Biochemist: A leucine lies amid the strands of this site on 5-hydroxyisourate hydrolase from Phytophthora, and a 74-residue minibinder covers it.

The target sequence is MYKSPVTSHVLDTSRGCPAGNVHVELQFLQGGDWLRVNGGRTNDDGRVTNDLVPETSTFGQGTYRMVFHTKEYFDATGVAEYFYPEVTIAFIVKDPTQHFHVPLLINPFGYSTGGNDF

The binder starts as RRRRPFLETILQFRYDDDDDDDDDDDGTFTLRLVEEEDDDGDYDFKVYDENGNEISLAEFRERARRGRLIGYSQ

Here is the predicted structure of the unmutated complex.
Amino acid sequence: MYKSPVTSHVLDTSRGCPAGNVHVELQFLQGGDWLRVNGGRTNDDGRVTNDLVPETSTFGQGTYRMVFHTKEYFDATGVAEYFYPEVTIAFIVKDPTQHFHVPLLINPFGYSTGGNDF
Amino acid sequence: RRRRPFLETILQFRYDDDDDDDDDDDGTFTLRLVEEEDDDGDYDFKVYDENGNEISLAEFRERARRGRLIGYSQ
């Protein structure tokens, strides 16, 4: 079974729970423009279950970014004040045979992520 | 060298129910949140209390509900 080489998992650290129904988009930098690769939503466990890199796509070296539409999440969950309407995390793919997991910890005043070497 | 978790952060909360005006112990608690790759290649969040004991995500949610997040660090 095909597995997307790019995955994500979102946790709401202020509520202490997975962040569900967060819109997530993967983009690729080409010629100074960000081209959409794919998008999806986190499920109730905070995981993006659809393939952010579709099986029909070529996944190559380059600079990618994940865009998390956090305004929609905060609005839908009743957060009155938040600083980050969107969180964008760029990362470099040097070896496209590897797995690139881009997690997000989000709260109204901050966010954190982690990453692999390459 | 020990294997490091993929993501690790220290979350600091202040108790909502511990509203003592002369609180010299600051009324805070911390949780350690990690994300680790398991043997199947999936990533899971795990939460640990100040004593190093793993707590469930349900317990994490309850503690976050009883307090408010005031800081975090890696």
């Amino acid at each position: 079974m095909y597995k997307s080489p790019v995955t994500s998992h979102v946790l709401d650290t202020s509520r202490g729970c997975p962040a569900g129904n967060v819109h997530v988009e993967l983009q690729f930098l080409q010629g100074g423009d960000w081209l959409r690769v794919n998008g999806g939503r986190t499920n109730d466990d905070g995981r993006v279950t659809n393939d952010l890199v579709p099986e029909t796509s070529t996944f190559g070296q380059g600079t990618y970014r994940m865009v998390f539409h956090t305004k929609e999440y905060f609005d839908a969950t009743g957060v009155a004040e938040y600083f980050y309407p969107e969180v964008t995390i760029a990362f470099i793919v040097k070896d496209p045979t590897q797995h690139f997991h881009v997690p997000l910890l989000i709260n109204p005043f901050g966010y954190s992520t982690g990453g692999n070497d390459f | 060298r020990r294997r490091r978790p993929f993501l690790e952060t220290i979350l600091q909360f202040r108790y909502d129910d511990d509203d003592d005006d002369d609180d010299d112990d600051d009324g805070t608690f911390t949780l350690r949140l990690v994300e680790e790759e398991d043997d199947d290649g999936d990533y899971d969040f795990k939460v640990y209390d100040e004593n190093g004991n793993e707590i469930s995500l349900a317990e994490f949610r309850e503690r976050a509900r009883r307090g408010r997040l005031i800081g975090y660090s890696q």

How do they meet?

Structural biologist: That leucine is target Leu105. Binder side chains rest on it and on target Leu11, with polar contacts to the target's His9, His101 and Arg47 nearby. Every structure and outcome here is a computed prediction, untested by experiment. Each mutant is compared with the baseline, the best design so far.

Biochemist: What does Phe13Tyr do in the binder's first strand?

Structural biologist: Phe13 only grazes target Thr13, a loop residue. The replacement is predicted to be strongly beneficial and enters the baseline. The added hydroxyl hydrogen-bonds to the Thr13 backbone, probably anchoring a ring that had little to hold. Binder Tyr72 also gains contacts with target Thr13 and Leu105.

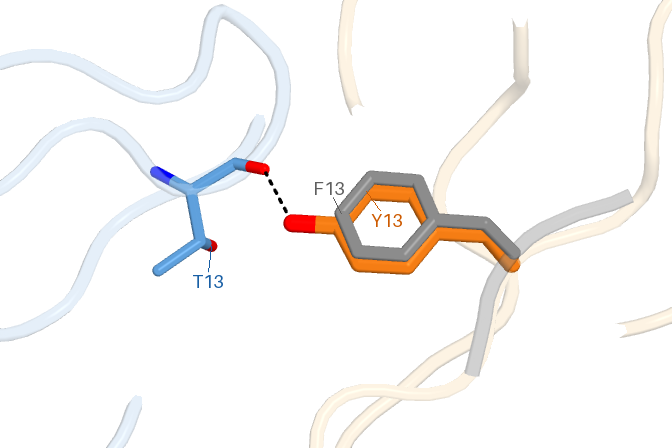
Phe13Tyr beside target Thr13, with the old side chain gray, the new one orange and target residues blue. Each close-up shows one of several predicted models, with close polar atoms joined by dashes; the text follows the consensus of the predictions, so the two can differ.

Biochemist: And Leu69Val, in the fourth strand?

Structural biologist: Leu69 lies against target Thr13 and Asn107. The mutant scores above the baseline and takes its place. Valine touches the same residues, so contacts don't explain the gain, though its preference for strands may contribute.

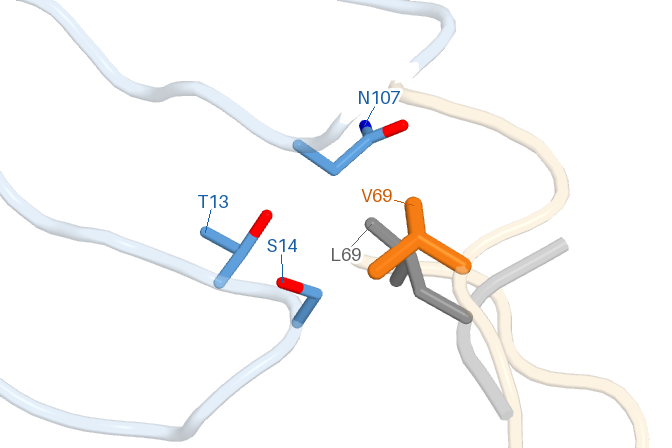
Leu69Val with target Thr13, Ser14 and Asn107.

Biochemist: What about Val69Tyr at that same position?

Structural biologist: Val69 sits against target Thr13 and Asn107. Tyrosine is predicted to bind much more weakly, so valine stays. The ring also reaches target Ser14, but binder Tyr72 loses its hydrogen bond to Thr13. Extra bulk here may disturb the neighboring contacts.

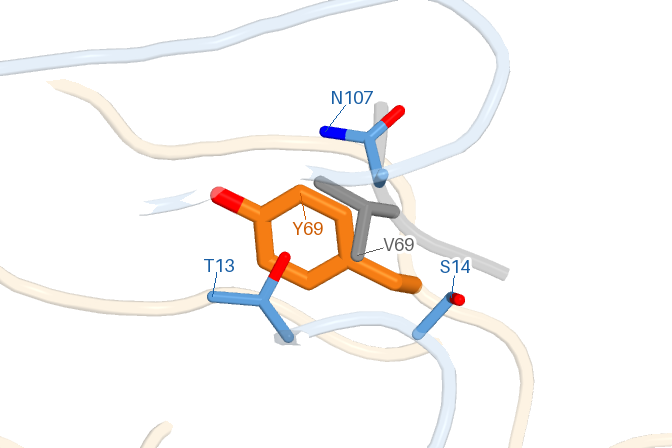
Val69Tyr with target Thr13, Ser14 and Asn107.

Biochemist: How does Phe45His fare in the third strand?

Structural biologist: Phe45 covers target His9, Leu11 and Leu105. The replacement is predicted to be neutral and isn't kept. Histidine retains His9 and Leu11 but lets go of Leu105, suggesting that this particular contact is dispensable.

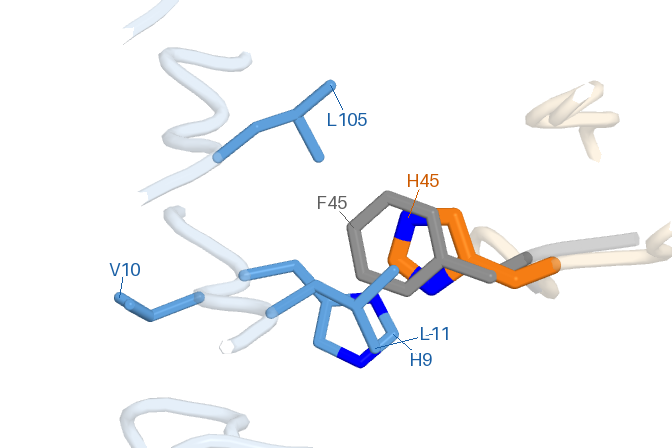
Phe45His among target His9, Val10, Leu11 and Leu105.

Biochemist: What happens with Tyr72Glu?

Structural biologist: In the fourth strand, Tyr72 hydrogen-bonds to target Thr13 and Asn107 and nestles against Thr13, Leu105, Gly110, Tyr111 and Ser112. The calculation disfavors glutamate, and tyrosine remains. Glutamate bonds to Asn107 and Ser112, but those polar links apparently cannot make up for the ring's packing and the bond to Thr13.

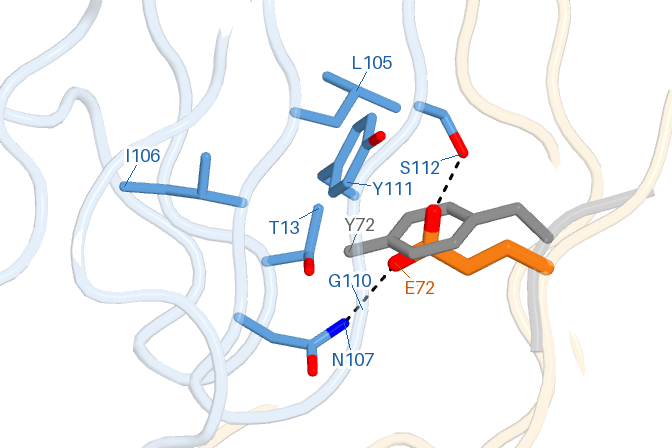
Tyr72Glu near target Thr13, Leu105, Asn107 and Ser112.

Biochemist: And Leu57Val, in the binder's helix?

Structural biologist: Leu57 just brushes target Gly16. The mutant scores level with the baseline and is set aside. Valine makes the same faint contact, so this position probably contributes little to the interface.

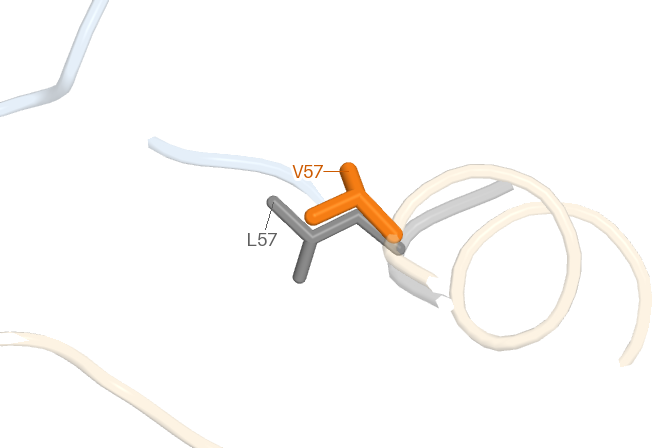
Leu57Val, with no target residue near enough to be drawn.

Biochemist: What comes of Leu7Ile/Tyr72Asn?

Structural biologist: Leu7, in the first strand, rests on target Pro103, Leu105, Thr113 and Gly114, while Tyr72 spans from Thr13 to Ser112. The pair is expected to hurt badly, and neither is kept. Isoleucine loses only Gly114, whereas asparagine is left with just a hydrogen bond to Ser112. The missing ring is the likelier cause, but the effects aren't separated.

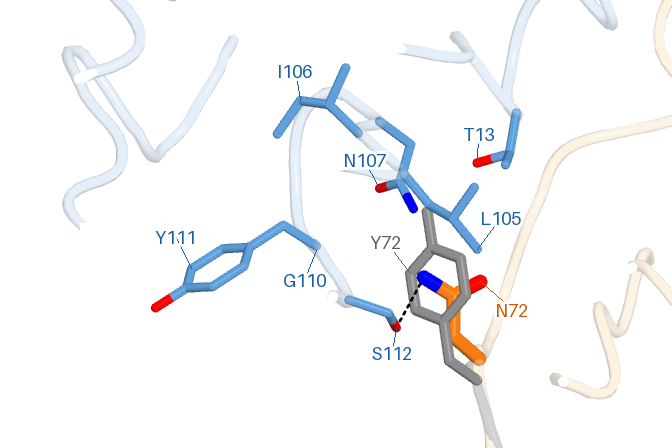
Tyr72Asn near target Thr13, Leu105, Asn107 and Ser112.

Biochemist: And Tyr72Val by itself?

Structural biologist: Again the starting point is a ring packed on target Leu105 and bonded to Thr13 and Asn107. This mutant scores far below the baseline and is dropped. Valine hardly reaches even Ser112. It suits a strand, but seems too short for this site, and its side chain cannot hydrogen-bond.

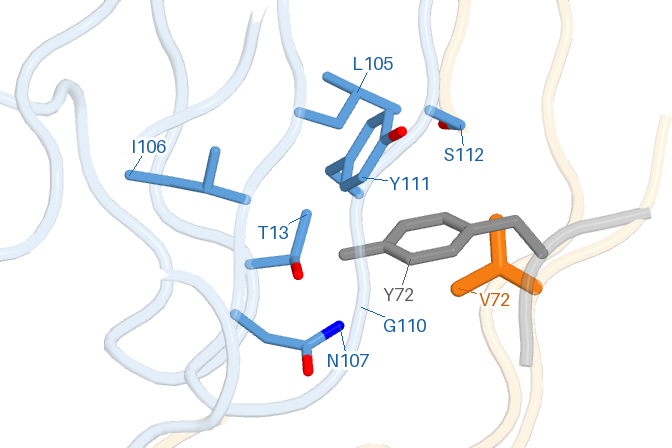
Tyr72Val near target Thr13, Leu105, Asn107 and Ser112.

Biochemist: What does Phe45Val do?

Structural biologist: It removes the ring lying over target His9, Leu11 and Leu105. The calculation shows no real preference, so phenylalanine stays. Valine touches only Leu11, which suggests that this position doesn't need an aromatic side chain.

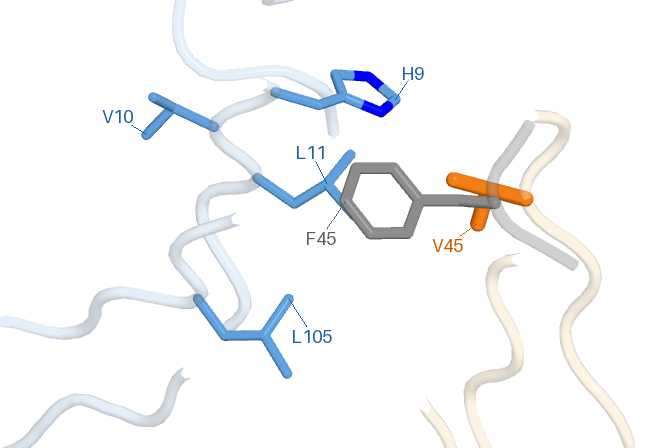
Phe45Val among target His9, Val10, Leu11 and Leu105.

Biochemist: How about Glu35Ala/Tyr43Trp?

Structural biologist: Glu35, in the second strand, hydrogen-bonds to target His9 and His101. Tyr43, in the third, bonds to His99, packs against His99 and His101, and makes backbone hydrogen bonds with His9 and Arg47. The mutant is predicted to bind more weakly and is discarded. Alanine merely skims Pro103, and tryptophan keeps only the Arg47 bond and His101 packing. Losing the bonds to the histidines probably matters, though neither replacement can be blamed individually.

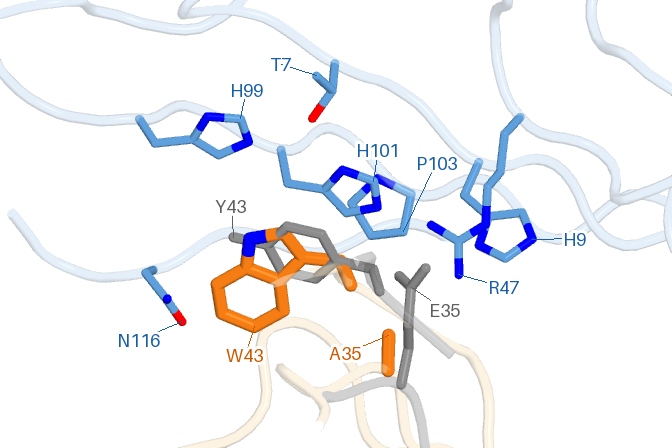
Glu35Ala/Tyr43Trp with target His9, Arg47, His99, His101 and Pro103.

Biochemist: And Tyr72His?

Structural biologist: Tyr72 combines broad packing with its bonds to target Thr13 and Asn107. Histidine is predicted to be deleterious, leaving the baseline unchanged. It keeps both bonds and much of the packing, losing Gly110 while adding Ile106 and a bond to Ser112. The contacts don't readily explain the drop; perhaps the smaller, more polar ring fills the space less well.

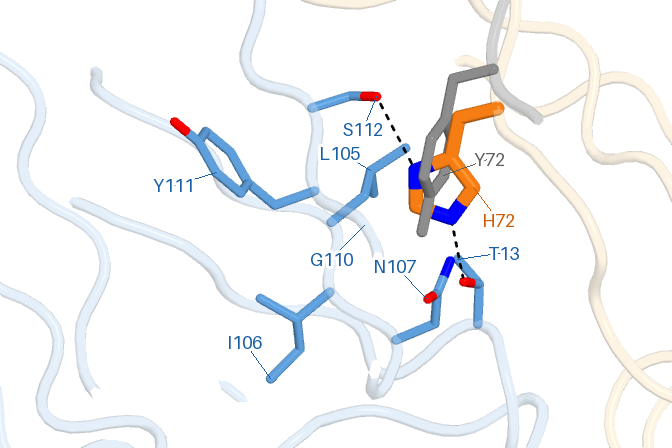
Tyr72His near target Thr13, Leu105, Ile106, Asn107 and Ser112.

Biochemist: What about Leu7Ile/Tyr13Val?

Structural biologist: Leu7 lies on target Pro103, Leu105, Thr113 and Gly114, and binder Tyr13 bonds to the backbone of target Thr13. The calculation strongly disfavors this pair, so it isn't adopted. Isoleucine again gives up Gly114, and Val13 has no lasting target contact. I suspect the lost hydroxyl, given the effect of Phe13Tyr, but Leu7Ile hasn't appeared alone and could share the blame.

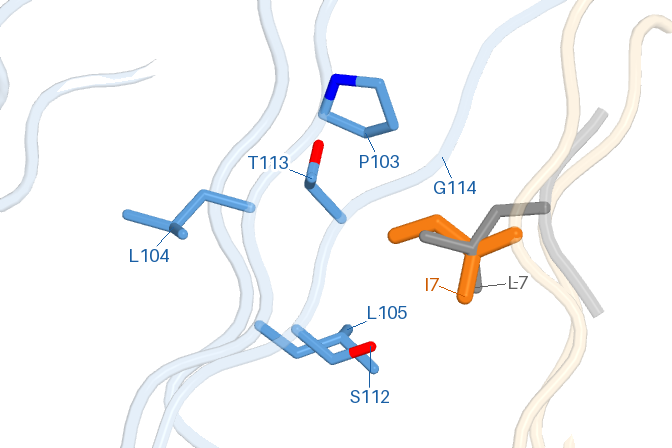
Leu7Ile beside target Pro103, Leu105, Thr113 and Gly114.

Biochemist: What happens with Phe6Leu, in the first strand?

Structural biologist: In this baseline, Phe6 has only glancing contact with target Gly115 and Asn116. Leucine is expected neither to help nor to hurt, and is passed over. It settles against those residues plus His101, Pro103 and Gly114, while binder Leu7 loses Gly114. Wider contact here evidently needn't improve the prediction.

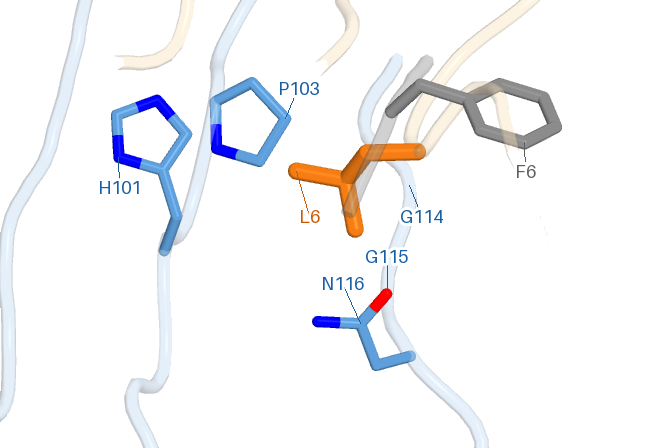
Phe6Leu with target His101, Pro103, Gly114, Gly115 and Asn116.

Biochemist: And Arg3Tyr/Thr9Met?

Structural biologist: Arg3, in the binder's opening loop, grazes target Asp117, and Thr9, in the first strand, is only just within reach of Leu105. Together the replacements are predicted to be neutral, and neither is retained. Tyr3 finds no consistent partner, while Met9 packs against Leu105. Both may matter little, or their effects may cancel.

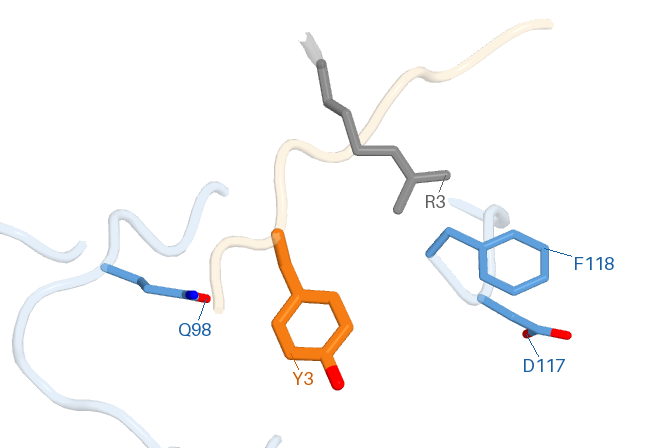
Arg3Tyr near target Gln98, Asp117 and Phe118, with the old binder superimposed on the new pose.

Biochemist: What does Phe6Val/Gln12His do?

Structural biologist: Phe6 lightly touches target Gly115 and Asn116, and Gln12, in the same strand, has no stable target contact. The mutant is predicted to bind more tightly and becomes the baseline. Val6 packs on Gly115 and forms a backbone-to-backbone hydrogen bond with it, while His12 stays off the target. The smaller side chain may let the backbones approach, but an indirect contribution from His12 remains possible.

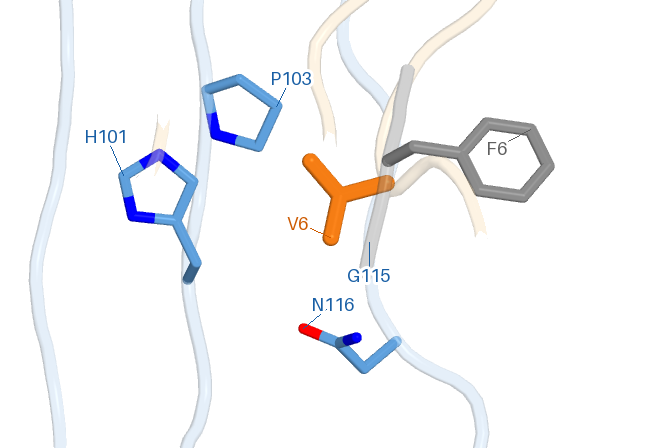
Phe6Val with target His101, Pro103, Gly115 and Asn116.

Biochemist: And Phe45Lys?

Structural biologist: Phe45 still rests on target His9, Leu11 and Leu105. Lysine is predicted to be severely deleterious and is rejected. It hydrogen-bonds to His9 and touches Leu11, but loses Leu105, and binder Val6 comes away from Gly115. Histidine and valine also lost Leu105, without penalty in the earlier baseline, so the likelier problem is a positive charge against this leucine patch.

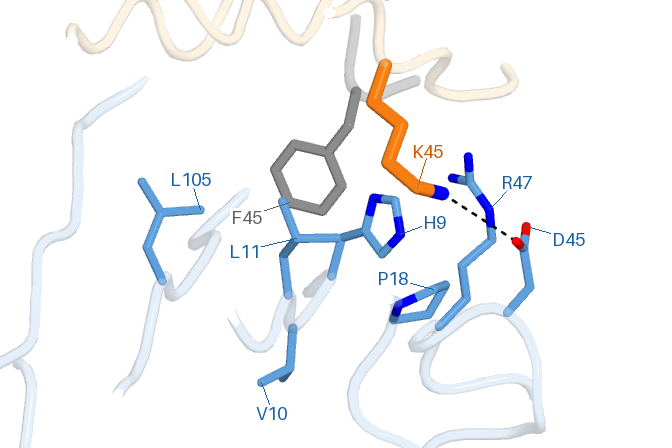
Phe45Lys among target His9, Leu11, Arg47 and Leu105.

Biochemist: Which design comes out best overall?

Structural biologist: The one carrying Phe6Val/Gln12His/Phe13Tyr/Leu69Val. It scores far above the start and has a confidently predicted interface, though whether it really binds is unknown.

Its sequence is RRRRPVLETILHYRYDDDDDDDDDDDGTFTLRLVEEEDDDGDYDFKVYDENGNEISLAEFRERARRGRVIGYSQ

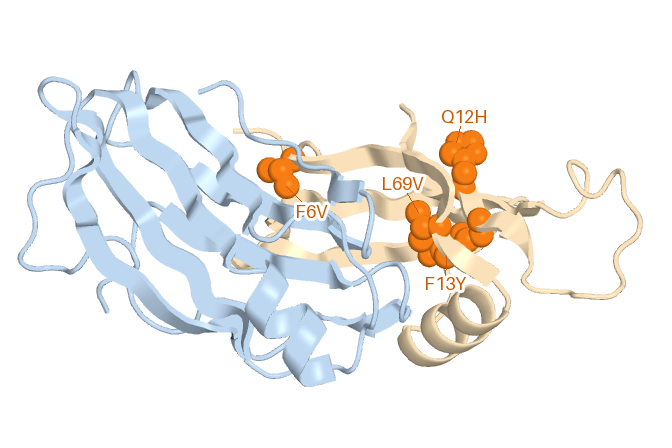
The final complex, with the target pale blue, the binder pale orange and side chains that differ from the start as orange spheres.

Biochemist: So what does this target want from a binder?

Structural biologist: The predictions favor tyrosines at binder positions 13 and 72, both engaging target Thr13. One offers a hydroxyl to its backbone, and the other combines hydrogen bonds to Thr13 and Asn107 with broad packing around Leu105. Compact valine is preferred at 69. Valine at 6, against target Gly115, is favored together with His12.

Binder Leu7, Leu33, Phe45 and Phe60 cover the target's Leu11 and Leu105 patch, although position 45 tolerates histidine or valine. Glu35 and Tyr43 supply polar partners for the target's histidines and are favored as a pair. Binder Asp44 forms a salt bridge with target Arg47, but like Leu33 and Phe60 it is never varied.

The calculation argues against a bulky ring at 69, lysine at 45 and smaller substitutes for Tyr72, even ones that keep its hydrogen bonds.